Engineer: The target is an anti-sigma factor antagonist from Microbacteriaceae.

Target sequence: MTITTETIEPDITILNVGDRLTASSAQELRAAVRRAVDAGSPRIVVELSEVRVMDSSGLGALVSALKIARQAGGDLRIASPSRQVAMALTLSNLDRLLVGFDCAAAAYRE

Starting binder: PLSPEQREQRRQNRQNRRAVRRNARLLVKLLAPEAKNPEAAAKQFVKDFIKVMREDTGDEAEAAAEEAEEQ

Predicted starting complex, target first:
Amino acid sequence: MTITTETIEPDITILNVGDRLTASSAQELRAAVRRAVDAGSPRIVVELSEVRVMDSSGLGALVSALKIARQAGGDLRIASPSRQVAMALTLSNLDRLLVGFDCAAAAYRE
Amino acid sequence: PLSPEQREQRRQNRQNRRAVRRNARLLVKLLAPEAKNPEAAAKQFVKDFIKVMREDTGDEAEAAAEEAEEQ
């Protein structure tokens, strides 16, 4: 399993993505978001601090995961994107949709 | 009939697809700088991005219709 899950509030879930955010992890990311939503935690943070490799499938997976979370009335935000990941989000016009934070604890600060 | 939320999602999807197409070569240079044929890699990048988005939602028919209208 390349994605681990941590709940920090009843309705906030942190998904820790491993070294690679690619086609193989795309399906796993979607499944983890669906499980968090089904468990009543539809506010999602994708922790990207360990991601060293991302491709087009990984980028698309972030979008589809966001859609799943929002359809459930929640949201998906990202934490700790590398400079490379942040630039990829800008070039794909996803930086407006996928709000980035320095750490997961800051993503849903009241 | 499309809800306001569905209309907004369609607009966002179009903007993201257009941005990826426009910047595909830059995205390949950033994420796959070792690519031997950057132009071919850029075309594949776009295809893979769209494919993953479609697999999640059944957007496939809607996205294809939007592409036809953009011509």

Analyst: Every structure and every effect on binding here is computed rather than measured.

Engineer: The first step is Q9Y/A19Y, in the binder's first helix. Q9 contacts target K67, and A19 lies against target S92 and N93. True or false: these swaps cost binding.

Analyst: False; predicted binding is about the same, so the start remains the running best. Y9 has no stable partner, Y19 adds target L91, and binder F45 gains a backbone hydrogen bond to target S56. Together, these changes bring no clear benefit.

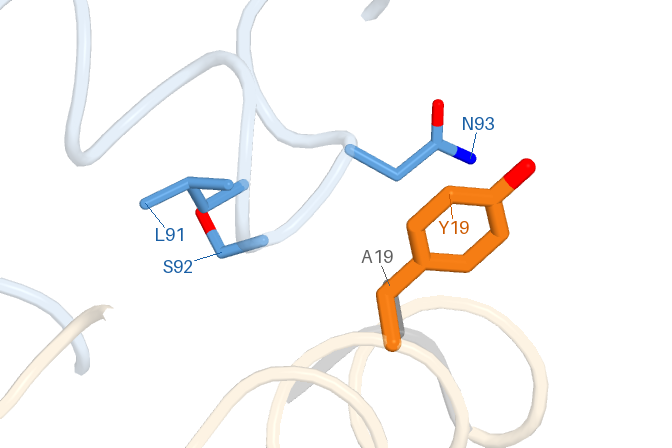
A19Y with target L91, S92 and N93, showing the old side chain in gray, the new in orange and target residues in blue. Each close-up shows one of several predicted models, with close polar atoms joined by dashes; some don't hold up in repeat predictions, and the text doesn't count them.

Engineer: Binder L31, in the first helix, nestles against target M54, Q84 and A88. Is L31K an improvement?

Analyst: No, it is predicted to be a large step backward. The binder cannot be placed reliably, perhaps because lysine brings a charge into a largely nonpolar patch.

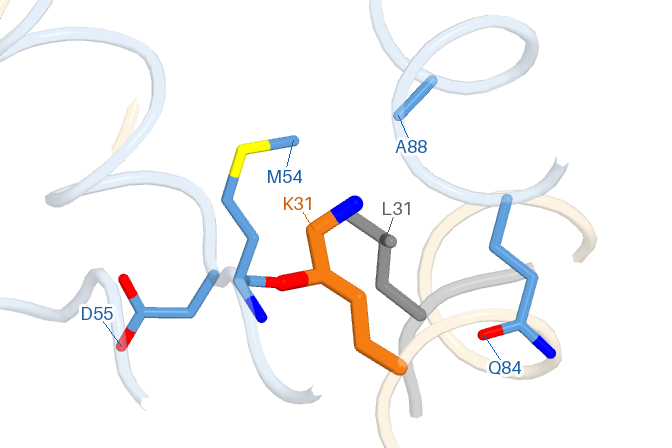
L31K with target M54, D55, Q84 and A88.

Engineer: Binder E55, in a loop, only grazes target R30. Is the binder worse after E55A?

Analyst: No, it is predicted to bind better and becomes the running best. A55 just brushes target R30 and S64. Binder M53 gains a backbone hydrogen bond to target K67, while binder D56 leaves target S64. The smaller side chain may let the loop settle more favorably.

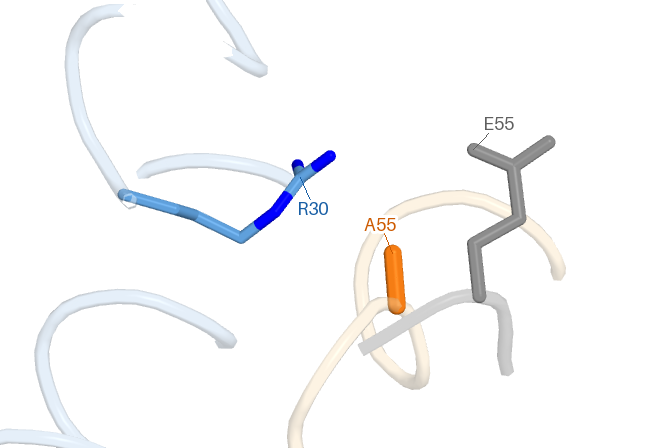
E55A with target R30.

Engineer: Binder F45, in the second helix, rests on target S56 and L59, and A55 skims target R30 and S64. True or false: F45M/A55E costs binding.

Analyst: True, predicted binding falls. E55 forms a salt bridge with target R30, and M45 a backbone hydrogen bond to target S56. However, M45 misses target L59, and binder M53 loses its bond to target K67. Undoing the alanine swap probably contributes, so methionine's share is unclear.

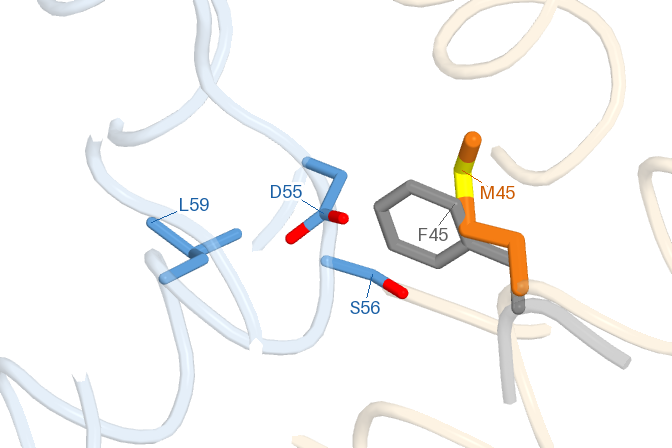
F45M with target D55, S56 and L59.

Engineer: In the binder's first helix, L27 contacts target A88 and L91. L30 contacts target Q84, M87 and A88, with a backbone hydrogen bond to Q84. Does L27R/L30A improve on the running best?

Analyst: No, the prediction is far worse, with no dependable bound arrangement. Adding a charge and trimming a leucine could each spoil this hydrophobic contact.

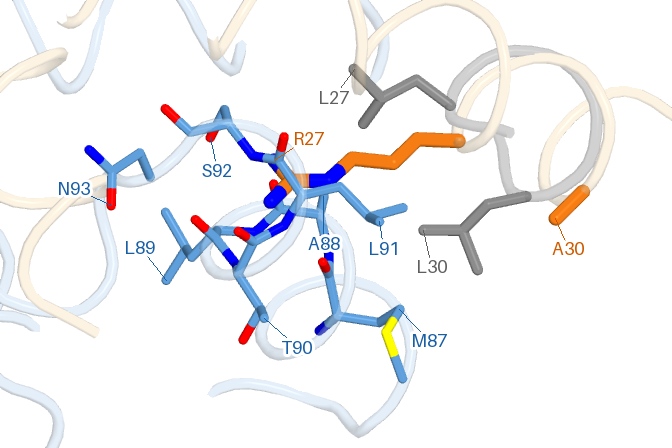
L27R/L30A laid onto the earlier pose, with target M87, A88, L91 and S92.

Engineer: Binder D56, in the loop, has a salt bridge with target R30 and a backbone hydrogen bond to target R34. Is the binder worse after D56Y?

Analyst: Yes, it is expected to bind worse. Y56 touches target R30 and S64 but makes neither bond, and binder M53 loses its bond to target K67. A neutral ring seems a poor substitute for an acid beside these arginines.

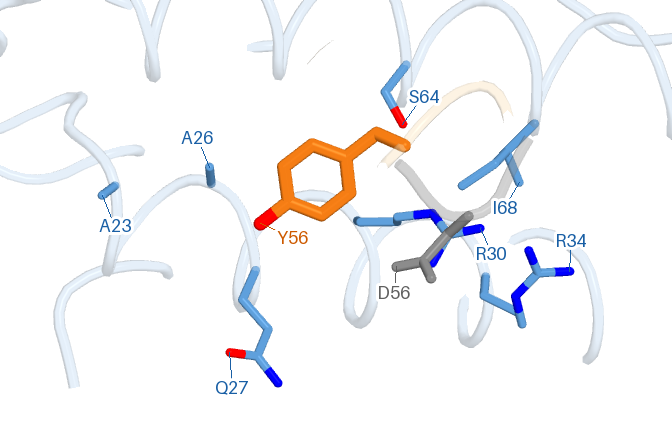
D56Y with target R30, R34 and S64.

Engineer: Binder L27 meets target A88 and L91, while F45 meets target S56 and L59. True or false: L27A/F45M costs binding.

Analyst: True, the predicted loss is large, and no reliable placement emerges. Hydrophobic packing probably suffers on both helices, though the swaps cannot be judged separately.

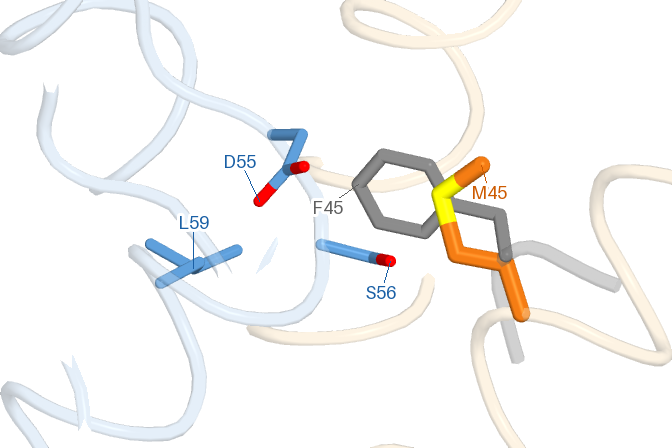
F45M laid onto the earlier pose, with target D55, S56 and L59.

Engineer: Binder L26, in the first helix, contacts target L91. D48, in the second, lightly touches target S56 and S57. Is L26Y/D48N an improvement?

Analyst: Yes, a predicted improvement, and the new running best. Y26 only grazes target L91, and N48 has no lasting contact. The binder shifts, bringing its L31 against target S56 and L59 and its V52 against target V63. That repositioning may explain the gain, but neither swap can claim it alone.

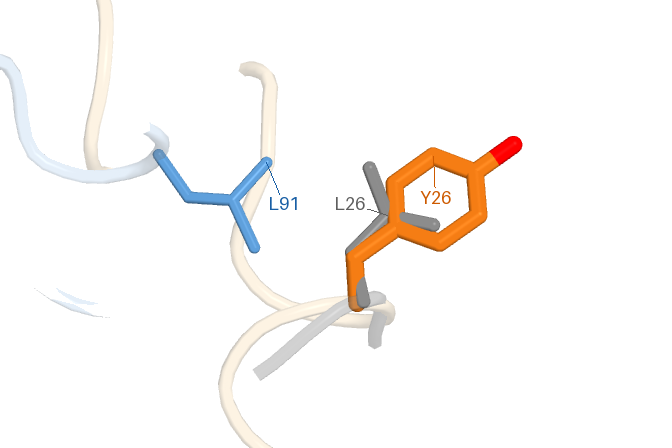
L26Y with target L91.

Engineer: Binder N23, in the first helix, touches target L91 and hydrogen-bonds to its backbone. L30 still holds target Q84, M87 and A88. Is the binder worse after N23K/L30V?

Analyst: Yes, far worse in the prediction, and its position becomes uncertain. Lysine may not reproduce asparagine's hydrogen bond, while valine is shorter than leucine and less suited to a helix.

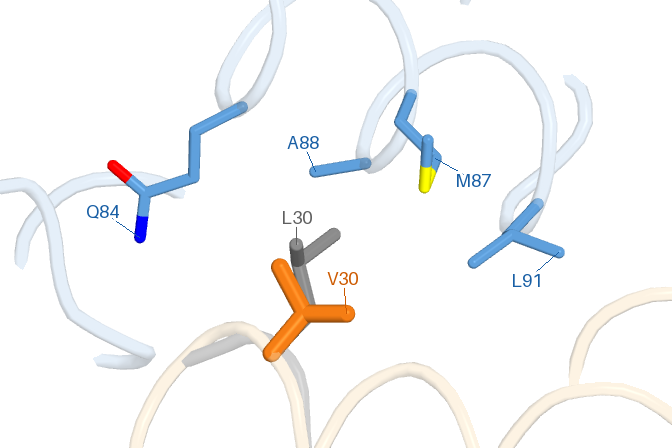
L30V laid onto the earlier pose, with target Q84, M87, A88 and L91.

Engineer: In the binder's third helix, D59 forms a salt bridge with target R34 and a backbone hydrogen bond to target Q71. E62 pairs with target R30 and R34 and touches I68. True or false: D59N/E62A costs binding.

Analyst: True, modelled binding weakens. Neither new residue keeps a steady contact, and the binder shifts. The acids likely tether this helix to the target's arginines.

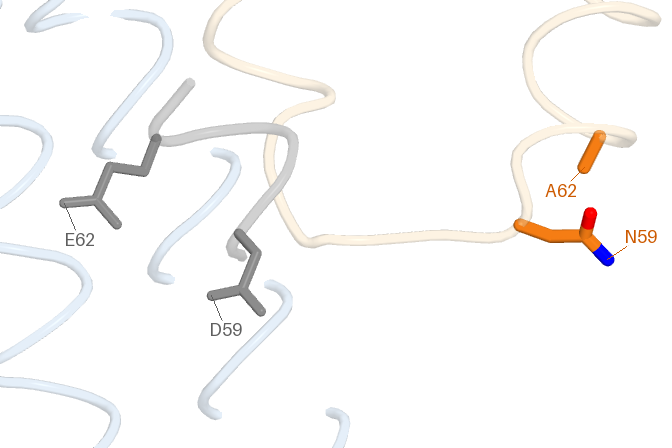
D59N/E62A, with the old binder laid onto the new pose and no target residue close enough to draw.

Engineer: Binder P38, in the second helix, has no regular contact with the target. Is P38I an improvement?

Analyst: No, it is a large predicted setback. I38 has no steady partner either, yet binder L31 loses target S56 and L59, and binder E62 loses its salt bridge to target R30. Local contacts do not explain this; proline may help set the binder's shape.

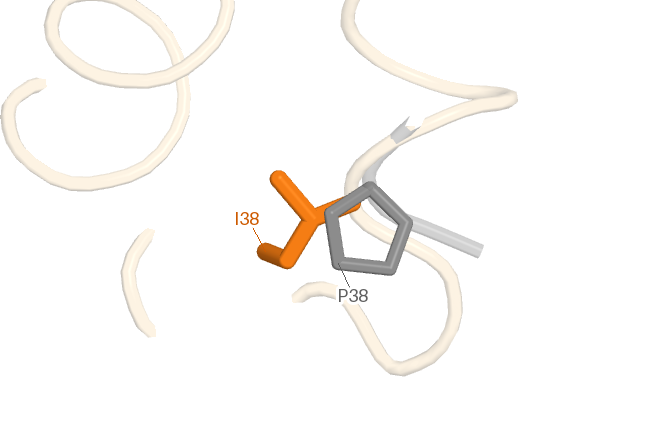
P38I, with no target residue close enough to draw.

Engineer: Binder L31 now contacts target M54, D55, S56, L59 and A88. E66, in the third helix, brushes target Q27 and R30. Is the binder worse after L31F/E66D?

Analyst: Yes, predicted binding is much weaker. F31 gains target Q84 but loses S56 and L59. D66 has no stable contact, and binder E62 loses its salt bridge to target R30. The ring may fit poorly despite being hydrophobic, though the shorter acid could also matter.

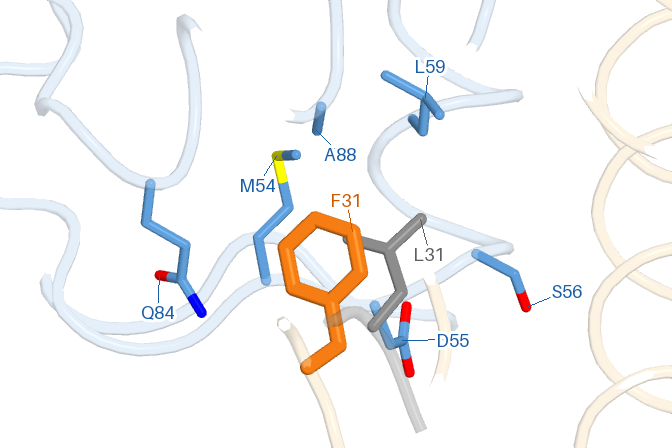
L31F with target M54, D55, S56, L59, Q84 and A88.

Engineer: Binder N23 hydrogen-bonds to the backbone of target L91, and A55 now has a backbone hydrogen bond to target K67. True or false: N23S/A55V costs binding.

Analyst: True, the computed loss is large, with no trustworthy placement. Serine may be too short to reach its partner, and branched valine may strain the loop.

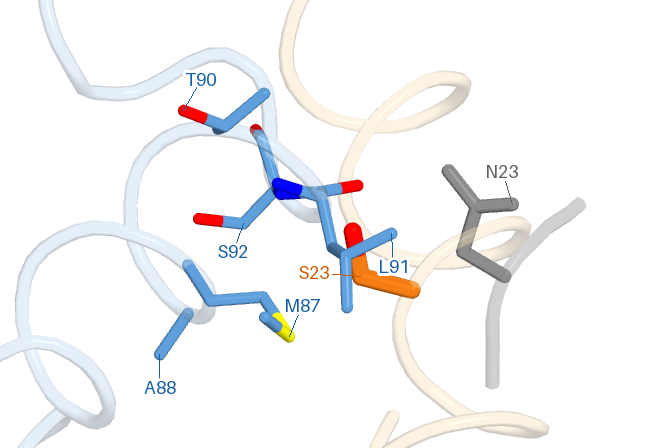
N23S laid onto the earlier pose, with target M87, A88, T90, L91 and S92.

Engineer: In the binder's first helix, N16 touches target L94 and hydrogen-bonds to the backbone of target S92. Y26 skims target L91. Is N16S/Y26K an improvement?

Analyst: Yes, predicted binding improves, making this the running best. S16 keeps the hydrogen bond, and K26 lies against target L91, probably using its hydrocarbon stem. Binder Q12, L27 and F45 pick up target L97, S92 and L59, respectively. Together, the swaps may let the binder sit more snugly.

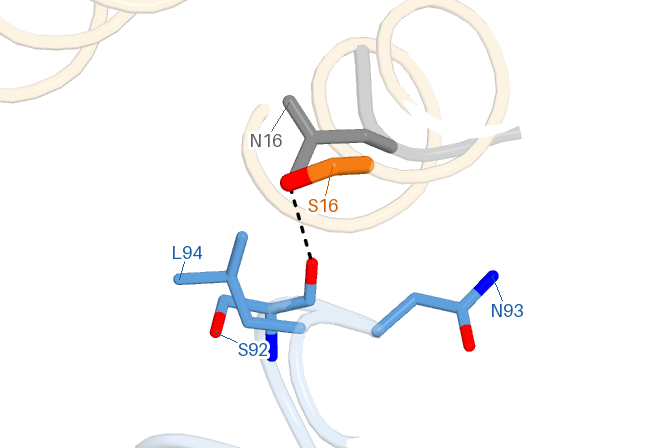
N16S with target S92, N93 and L94.

Engineer: Binder L31 now meets target M54, D55 and S56, while E66 grazes target Q27 and R30. Is the binder worse after L31R/E66W?

Analyst: Yes, it is predicted to bind far worse. The binder shifts, R31 retains only target D55, and W66 finds no steady partner. As with lysine, a charge at position 31 seems unwelcome, although tryptophan may contribute.

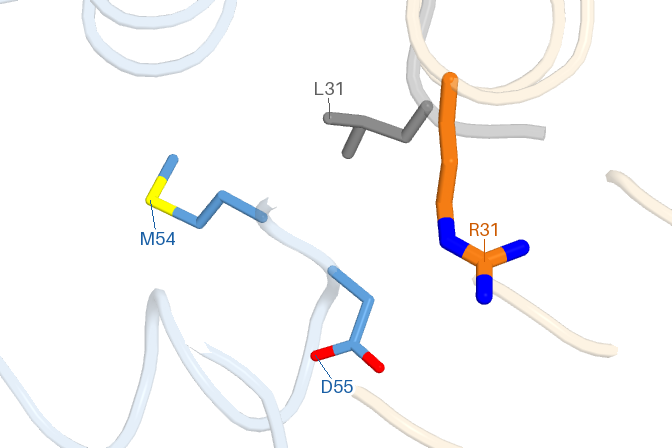
L31R with target M54 and D55, the old binder laid onto the new pose.

Engineer: In the binder's third helix, D59 bonds with target R34 and Q71. E69 touches target A23 and A26 and forms a salt bridge with R30. True or false: D59S/E69W costs binding.

Analyst: True, predicted binding drops sharply. Neither replacement holds a contact, and the binder moves. Losing both salt bridges probably loosens this helix from the target.

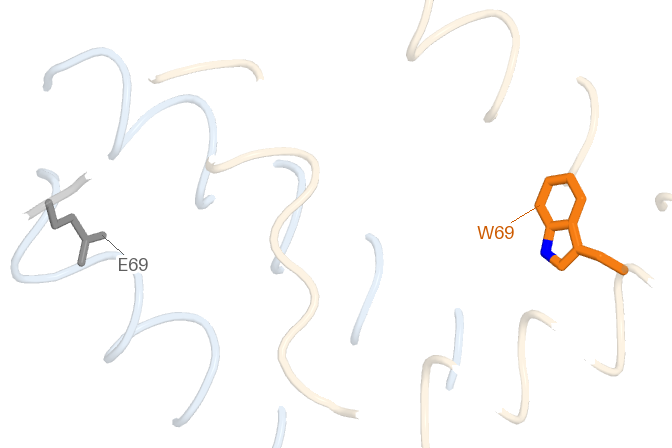
E69W, with the old binder laid onto the new pose and no target residue close enough to draw.

Engineer: Binder L31 contacts target M54, D55 and S56, and E69 contacts target A23, A26 and R30. Is L31P/E69P an improvement?

Analyst: No, it is a large predicted step backward, and the bound arrangement is unresolved. Proline lacks the backbone hydrogen that helices use for bonding, so either swap could distort its helix.

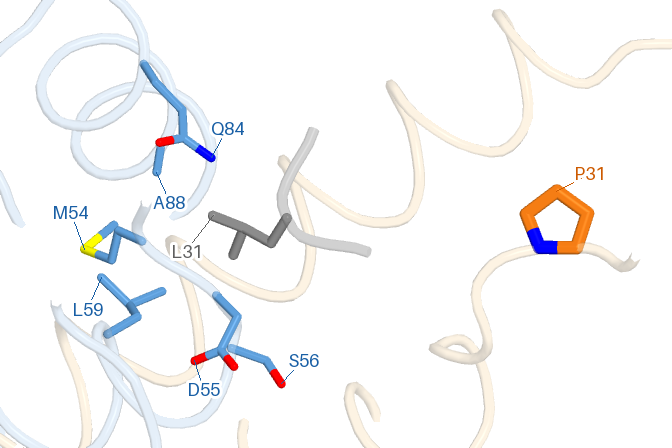
L31P laid onto the earlier pose, with target M54, D55, S56 and L59.

Engineer: Which design is best overall?

Analyst: The one carrying N16S/L26K/D48N/E55A relative to the start. It is predicted to bind far better than the starting binder, and its interface is modelled with confidence.

Final binder: PLSPEQREQRRQNRQSRRAVRRNARKLVKLLAPEAKNPEAAAKQFVKNFIKVMRADTGDEAEAAAEEAEEQ

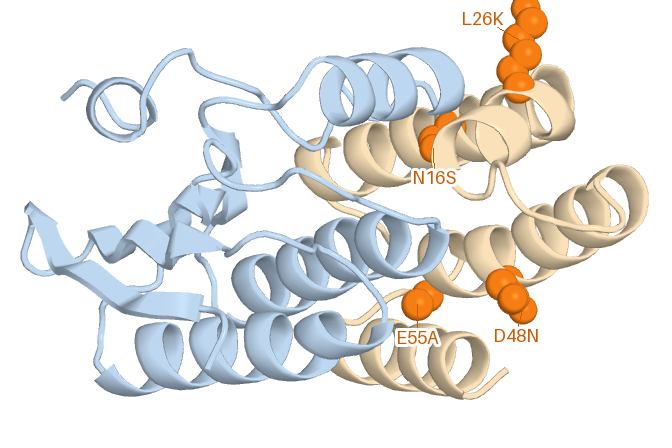
The final complex, with the target pale blue, the binder pale orange and side chains that differ from the start as orange spheres.

Engineer: What does this target want from a binder?

Analyst: The predictions favor a hydrophobic center. Binder leucines 27 and 30 cover target M87, A88 and L91, and leucine 31 fits beside target M54. Binder F45, F49, V52 and M53 cover the patch around target L59, V63 and L94.

Around that center, they favor polar side chains, binder S16 and N23, that reach the backbone of target S92 and L91, and acids at binder positions 59, 62 and 69 facing target R30 and R34. They also favor a small alanine at binder position 55, aspartate at 56 and proline at 38.

They argue against a positive charge at 31, shrinking the interface leucines, removing those acids or putting proline within the contacting helices. Many of these preferences rest on paired swaps, so the clearest single-position evidence is at 31, 38, 55 and 56.